The target is an MmcQ/YjbR family DNA-binding protein from Chitinophagaceae.

Target sequence: MELEVLRNACLVLKGAQEEIKWEHDLAYTIGGKMFCVTSIEGPHSFSCKVPDERFEELTQVPGIEPAPYLARAKWVLVTPECNWKTSQKLDLARESYRLVGAKLTKKQKTELGLL

Starting minibinder sequence: SPALLKEFKKQLLPIVKKRLKKLIKQFEKQGIKLSEAQLAIVNERVMKELNETAEDAVSSPQEDDNKVDPDLLQWAATKVMNVAAFKIRKLAAQ

A model of the two together, with the target as the first chain:
Amino acid sequence: MELEVLRNACLVLKGAQEEIKWEHDLAYTIGGKMFCVTSIEGPHSFSCKVPDERFEELTQVPGIEPAPYLARAKWVLVTPECNWKTSQKLDLARESYRLVGAKLTKKQKTELGLL
Amino acid sequence: SPALLKEFKKQLLPIVKKRLKKLIKQFEKQGIKLSEAQLAIVNERVMKELNETAEDAVSSPQEDDNKVDPDLLQWAATKVMNVAAFKIRKLAAQ
């Protein structure tokens, strides 16, 4: 999957922003909280939060693994080895946006137009 | 929470300081020896990043834990060291 495809799918989500982090990473955020992280360069792996109850099944998929150091937080890394359709991979990023966004305060949700 | 963030930074600082010492020694073995002024610049950048990355760790990746997660300390330390290494290489290239 091309970086521009991931970028466009994340940035069309209401209130989503892009930030350069740690010199080489792109973080997509909602209300200042990361929901999807990828590298500016190189292989187009991305990490995102998944529902707690789906973590074990998702990490059994070839090319999807626990995100390094973030397994307890229920983040996965989707690698280029994952042969899912692009739309299925992007659905994981969209679900991450919803999960992370749901934990914002009501004040933050109101300010961002996320009723 | 502000209390969780404060405790996270408190535990992250010694990890980062120890790893930074090792990183600087590794660069010296490669022939890159920083001046005192350059080391001060690296330390300042590392401290700034420590604060920012601690905020990211507490708010975004782990969510809703009242305790400092040791895995997230390692995650944060790794990200801070990537920034440190980049800064050292940049100063050495000047």
């Amino acid at each position: 999957m091309e970086l521009e495809v991931l970028r466009n799918a994340c940035l069309v989500l209401k209130g989503a922003q892009e930030e350069i982090k740690w010199e080489h990473d792109l973080a997509y955020t909602i209300g200042g909280k990361m929901f999807c992280v990828t590298s500016i360069e190189g292989p187009h792996s991305f990490s995102c939060k998944v529902p707690d109850e789906r973590f074990e099944e998702l990490t059994q998929v070839p090319g999807i693994e626990p995100a390094p150091y973030l397994a307890r937080a229920k983040w996965v890394l989707v690698t280029p080895e994952c042969n899912w359709k692009t739309s299925q991979k992007l659905d994981l990023a969209r679900e991450s946006y919803r999960l992370v966004g749901a934990k914002l305060t009501k004040k933050q949700k109101t300010e961002l137009g996320l009723l | 929470s502000p209390a969780l963030l404060k405790e996270f930074k408190k535990q992250l600082l010694p990890i980062v300081k120890k790893r930074l010492k090792k990183l600087i020694k590794q660069f010296e073995k490669q022939g890159i020896k920083l001046s005192e002024a350059q080391l001060a610049i690296v330390n300042e950048r590392v401290m700034k990043e420590l604060n920012e990355t601690a905020e990211d760790a507490v708010s975004s990746p782990q969510e809703d834990d009242n305790k400092v997660d040791p895995d997230l300390l390692q995650w944060a330390a790794t990200k801070v060291m990537n920034v440190a290494a980049f800064k050292i290489r940049k100063l050495a290239a000047q």

All structures and outcomes here come from computed predictions of the interface, not from measurements.

## Variant 1: E36K + F86K

In the starting binder, Glu36 on helix 2 has no stable contact with the target, while Phe86 on helix 3 rests against the target's Glu23 and His24. With both changed to lysine, computed binding goes up, and the pair is carried forward. Lys36 remains unengaged, but Lys86 forms a salt bridge with target Glu23, which loses its bridge to binder Arg45. The binder's Glu63 also gains a bridge to target Lys49. Charge pairing at position 86 is a plausible cause, although neither mutation is tested alone.

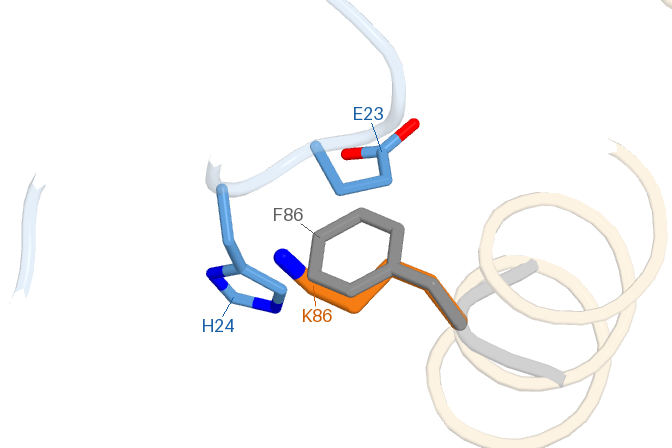
F86K beside target Glu23 and His24, with the old side chain in gray, the new one in orange and target residues in blue. In every panel, a dashed line is a polar contact in that particular model; only those that persist from model to model count as bonds in the text.

## Variant 2: P61F

Pro61, on binder helix 2, lies against the target's Met34 and Leu70. Phenylalanine here gives a far higher predicted affinity, making this the best design so far. The ring keeps both contacts and also reaches target Ala73 and Trp75, so it probably fills a hydrophobic patch that proline only partly covers.

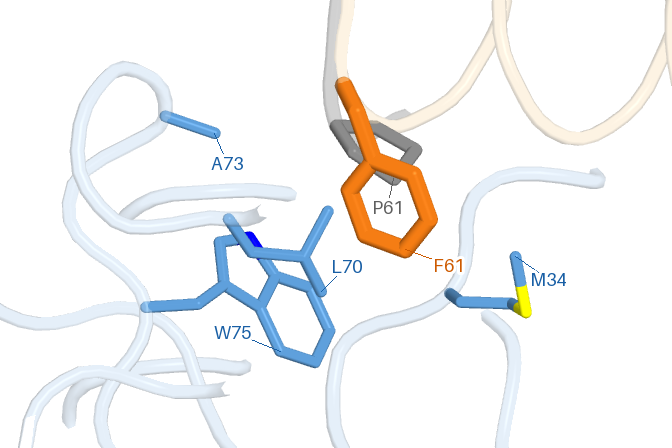
P61F with target Met34, Leu70, Ala73 and Trp75.

## Variant 3: D56L + F61P

Asp56 on binder helix 2 forms a salt bridge with target Lys21 and touches Trp22. It becomes leucine, while Phe61, on the hydrophobic patch, reverts to proline. Computed binding falls sharply, and both mutations are discarded. Leu56 lies against the target's Lys21, Trp22 and Met34 without the bridge, and Pro61 reaches only Leu70 and Trp75 of the patch. Given variant 2, the reversion likely explains much of the loss, though Leu56 may contribute.

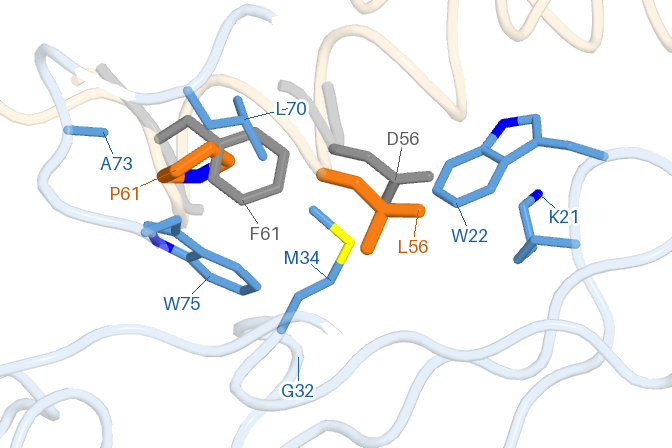
D56L + F61P among target residues including Lys21, Trp22, Met34, Leu70 and Trp75.

## Variant 4: F61Q + K79V

Glutamine replaces the binder's Phe61 on the hydrophobic patch, and valine replaces Lys79 of helix 3, which leans on target Trp22 and pairs with Asp25. Predicted affinity is far lower, so neither is kept. The binder cannot be placed on the target reliably, leaving no new contacts to interpret. A polar amide on a nonpolar surface and the removal of a salt bridge could each be costly.

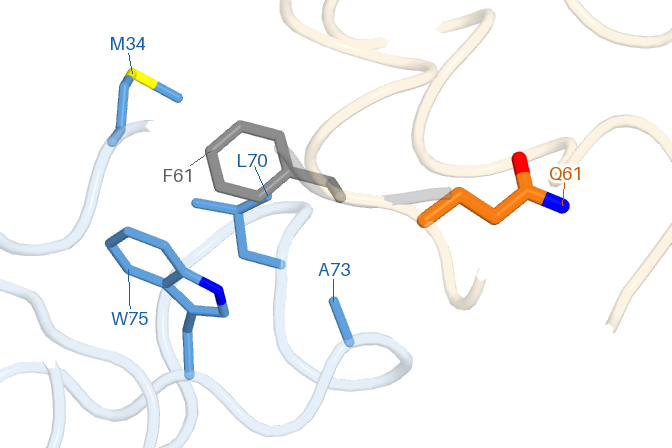
F61Q with target Met34, Leu70, Ala73 and Trp75.

## Variant 5: F61I

The binder's Phe61, in contact with target Met34, Leu70, Ala73 and Trp75, now changes alone to isoleucine. Computed binding is essentially unchanged, and phenylalanine stays. Ile61 retains these partners except Ala73, suggesting that the patch needs hydrophobic bulk more than an aromatic ring.

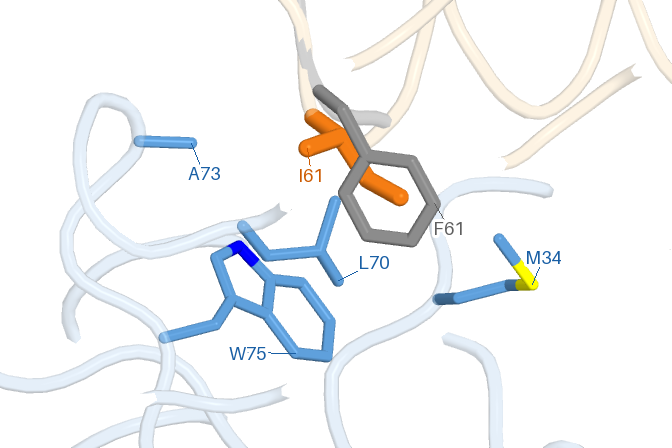
F61I against target Met34, Leu70, Ala73 and Trp75.

## Variant 6: A84G

Ala84 sits on binder helix 3 with no lasting target contact. Glycine leaves predicted affinity about where it was and is not adopted. It makes no contact either, so the missing methyl group seems unimportant to the interface.

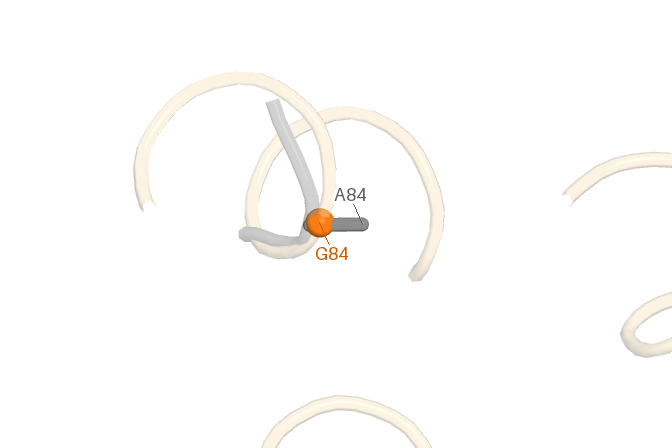
A84G, with no target residue near enough to be drawn.

## Variant 7: E63Q

From a binder loop, Glu63 forms salt bridges with the target's Lys49 and Lys103 and touches Ala73. When its charge is removed, computed binding holds steady, and the design keeps glutamate. Gln63 preserves only the contact with Ala73. The bridges apparently add little, perhaps because water competes for these charged groups.

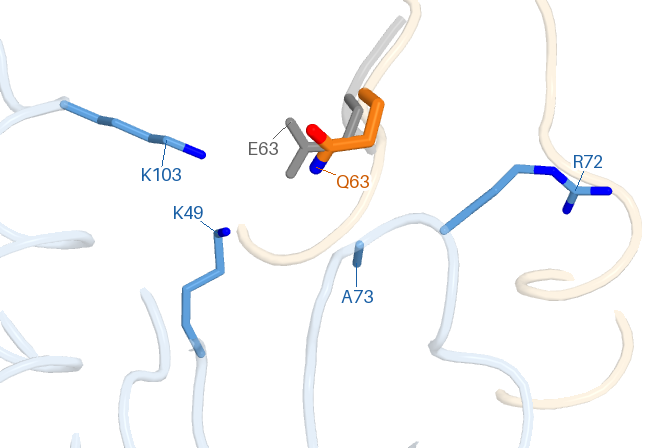
E63Q with target Lys49, Arg72, Ala73 and Lys103.

## Variant 8: D71F + K86R

On binder helix 3, Asp71 touches target Tyr69 and Lys86 pairs with target Glu23. The double mutant has a similar predicted affinity and is set aside. Phe71 still meets Tyr69, whereas Arg86 leaves Glu23 to hydrogen-bond with the target's His24 and the backbone of Trp22. Binder Arg45 takes over the bridge to Glu23, so these exchanges may balance out.

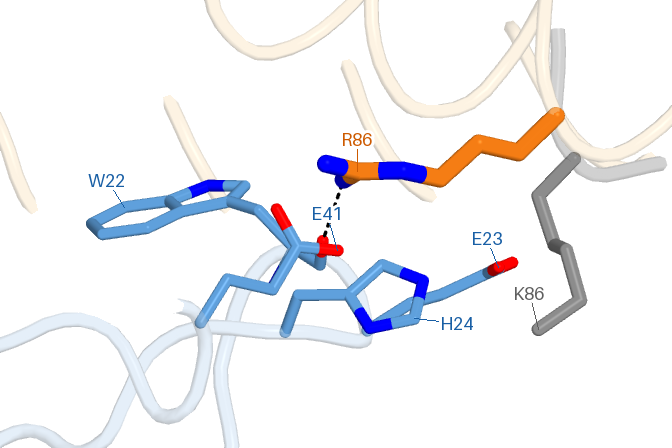
K86R near target Trp22, Glu23, His24 and Glu41.

## Variant 9: E49V

Glu49 on binder helix 2 hydrogen-bonds to target Trp22. Valine makes no appreciable difference to computed binding and is not retained. Val49 only grazes Trp22, while binder Thr53 settles against that ring. The hydrogen bond appears dispensable, or is offset by such nearby adjustments.

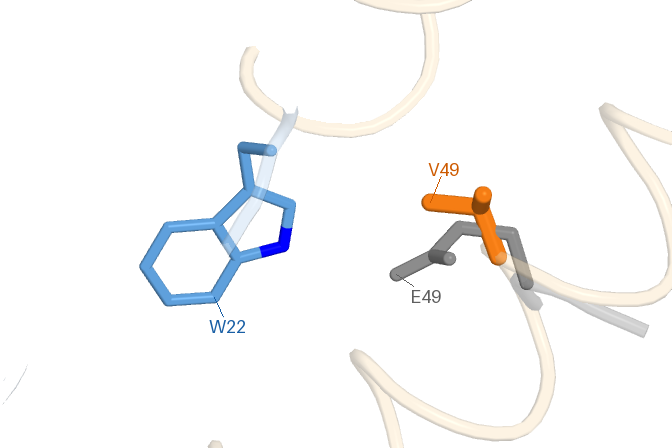
E49V beside target Trp22.

## Variant 10: D56Q + Q74F

The binder's Asp56 contacts target Lys21 and Trp22, and its Gln74, on helix 3, lies against target Tyr69. Predicted affinity stays level when both are replaced, and the pair is dropped. Gln56 gives up the salt bridge but touches the target's Lys21, Trp22 and Met34 and hydrogen-bonds to the Gly32 backbone, which may compensate. Phe74 finds no partner beyond Tyr69.

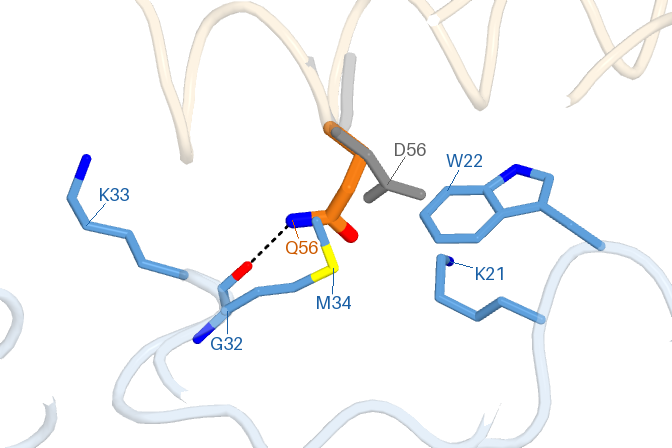
D56Q with target Lys21, Trp22, Gly32, Lys33 and Met34.

## Variant 11: T53V + W75I

Thr53 on binder helix 2 hydrogen-bonds to target Trp22. The binder's own Trp75, on helix 3, nestles among the target's Trp22, Met34, Tyr69 and Leu70. Changing both sends computed binding steeply down, and the variant is rejected. Val53 touches Trp22 without the hydrogen bond, and Ile75 reaches only Tyr69. Binder Glu49 and Val83 also lose hold of Trp22. The smaller, branched isoleucine probably leaves a gap in the interface, although the effect of T53V cannot be separated.

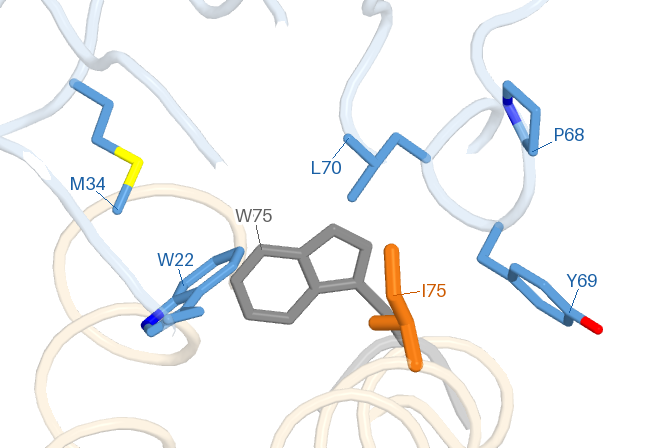
W75I among target Trp22, Met34, Pro68, Tyr69 and Leu70.

## Variant 12: K36E + K87M

Neither Lys36 on binder helix 2 nor Lys87 on helix 3 consistently touches the target. With glutamate and methionine in their places, predicted affinity is comparable, and the lysines remain. The new side chains are equally unengaged. That position 36 can revert without evident cost points to F86K as the likelier source of the gain in variant 1.

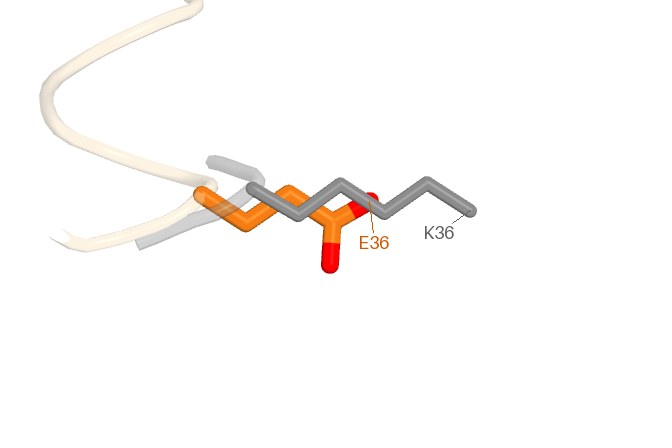
K36E, with no target residue close enough to show.

## Variant 13: D69W + T78V

The binder's loop residue Asp69 forms a salt bridge with target Arg72, and Thr78 on helix 3 just brushes target Tyr69. Computed binding neither rises nor falls noticeably, so the mutations are left behind. Trp69 lies against the target's Arg72 and Ala73, and Val78 meets Tyr69 more fully. The added packing may simply repay the lost charge pairing.

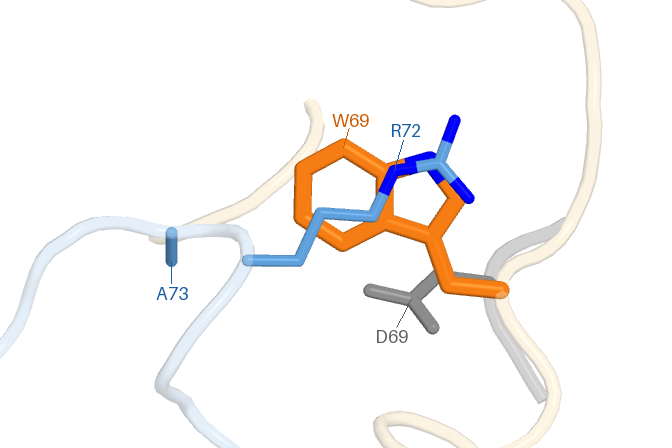
D69W beside target Arg72 and Ala73.

## Variant 14: Q11E

Gln11 on binder helix 1 has no regular partner on the target. Predicted affinity is much the same with glutamate, which is not taken forward. Glu11 also lacks a partner, so its charge is presumably too remote to matter.

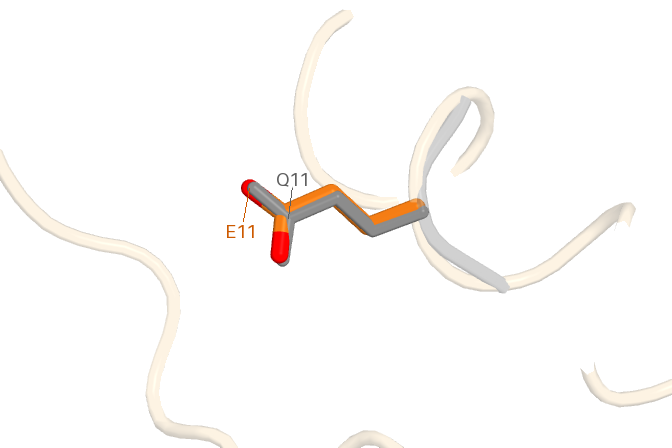
Q11E, with no target residue within drawing range.

## Variant 15: S60M + E63L

Ser60 on binder helix 2 touches target Met34 and hydrogen-bonds to its backbone, while binder Glu63 bridges to target Lys49 and Lys103 and contacts Ala73. Replacing both lowers predicted affinity, and the pair is discarded. Met60 rests on the target's Lys33 and Met34 without the hydrogen bond, and Leu63 merely skims Arg72. Because variant 7 loses the same salt bridges harmlessly, suspicion falls on the loss of serine's bond, though leucine may itself suit the loop poorly.

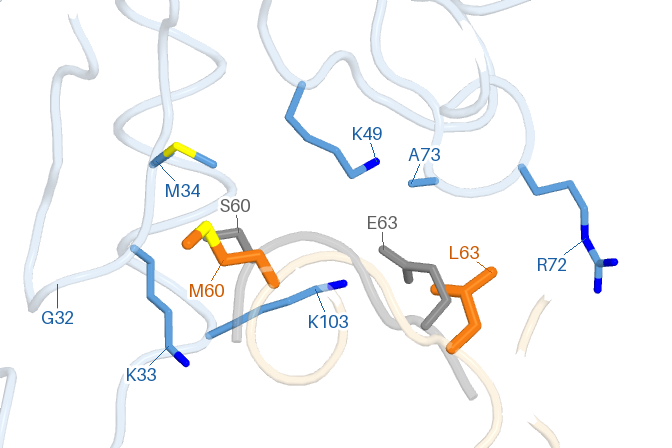
S60M + E63L among target residues including Lys33, Met34, Lys49, Arg72 and Lys103.

## Variant 16: D71E + L72V

On binder helix 3, Asp71 contacts target Tyr69, and Leu72 lightly touches Tyr69 and Leu70. These conservative mutations leave computed binding about even and are not kept. Glu71 still lies against Tyr69, which Val72 only grazes. Both positions seem to belong to a tolerant rim of the interface.

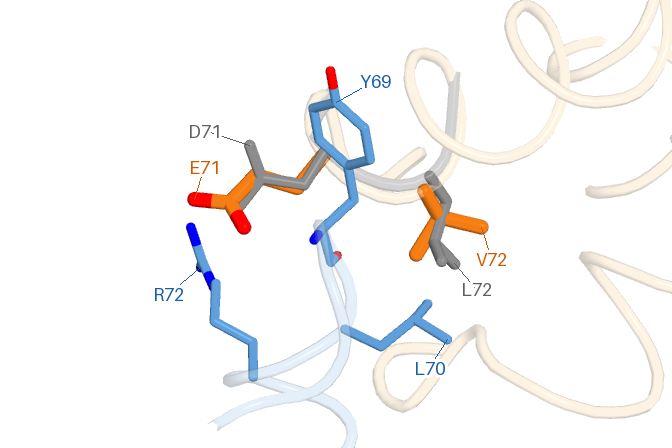
D71E + L72V near target Tyr69, Leu70 and Arg72.

## Variant 17: L72I

The binder's Leu72, in glancing contact with target Tyr69 and Leu70, is exchanged for its isomer. No clear shift in predicted affinity follows, and leucine stays. Ile72 touches the same residues just as lightly, probably too lightly for its branching to matter.

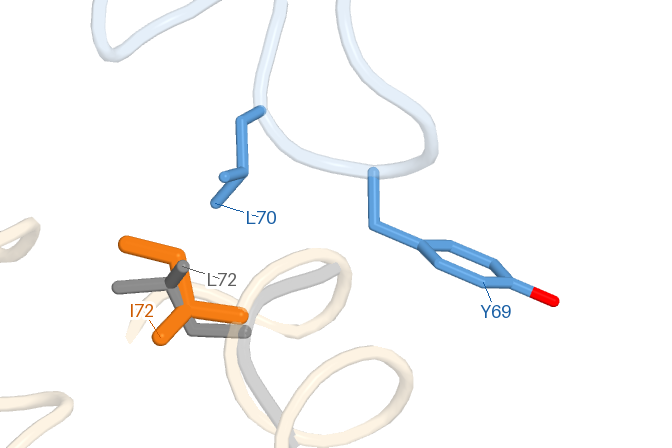
L72I beside target Tyr69 and Leu70.

## Variant 18: W75F

Phenylalanine replaces the binder's Trp75, which contacts target Trp22, Met34, Tyr69 and Leu70. Computed binding is roughly unchanged, and tryptophan is retained. Phe75 loses Met34 but still spans Trp22, Tyr69 and Leu70. Set beside isoleucine in variant 11, this suggests that a broad aromatic ring is what holds these target residues against the binder.

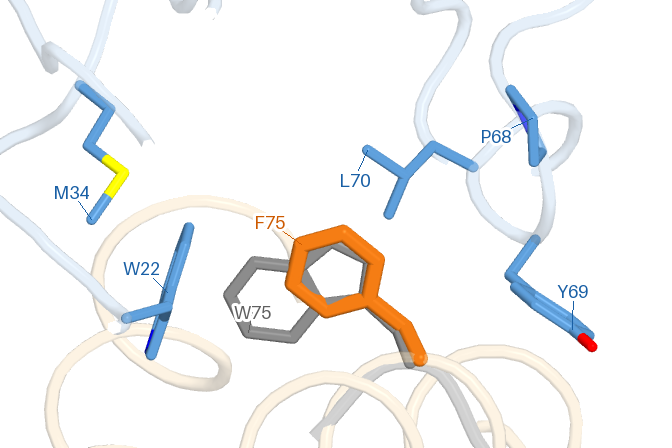
W75F among target Trp22, Met34, Pro68, Tyr69 and Leu70.

## What the predictions favor

The best design overall is variant 2, which carries E36K + P61F + F86K and has a far higher predicted affinity than the start, with a confidently modelled interface.

Final sequence: SPALLKEFKKQLLPIVKKRLKKLIKQFEKQGIKLSKAQLAIVNERVMKELNETAEDAVSSFQEDDNKVDPDLLQWAATKVMNVAAKKIRKLAAQ

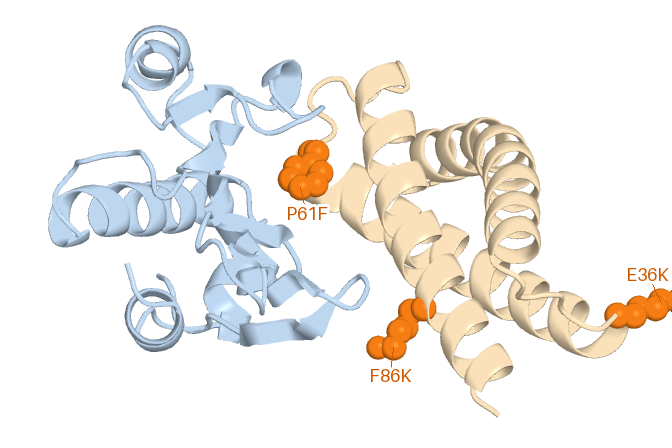
The final complex, with the target in pale blue, the binder in pale orange and the side chains of E36K + P61F + F86K as orange spheres.

The predictions favor hydrophobic anchors at binder positions 61 and 75. Position 61 has the clearest evidence and calls for a bulky nonpolar side chain, phenylalanine or isoleucine, against the target's Met34, Leu70 and Trp75. Position 75 appears to need an aromatic ring, tryptophan or phenylalanine, reaching target Trp22, Tyr69 and Leu70.

Support for the surrounding polar residues comes only from paired mutations. It favors lysine or arginine at binder position 86, near target Glu23 and His24, and serine at 60, bonded to the backbone of target Met34. Binder Thr53 and Lys79, both beside target Trp22, are prudent to keep, since each is replaced only in a variant whose computed binding drops sharply.

Proline at 61 is the clearest thing to avoid. Glutamine there, isoleucine at 75 and the combination S60M + E63L are also disfavored, though their individual effects are not isolated. Exchanging peripheral salt bridges, adding nonpolar groups around target Tyr69 and altering residues away from the interface all do little for predicted affinity.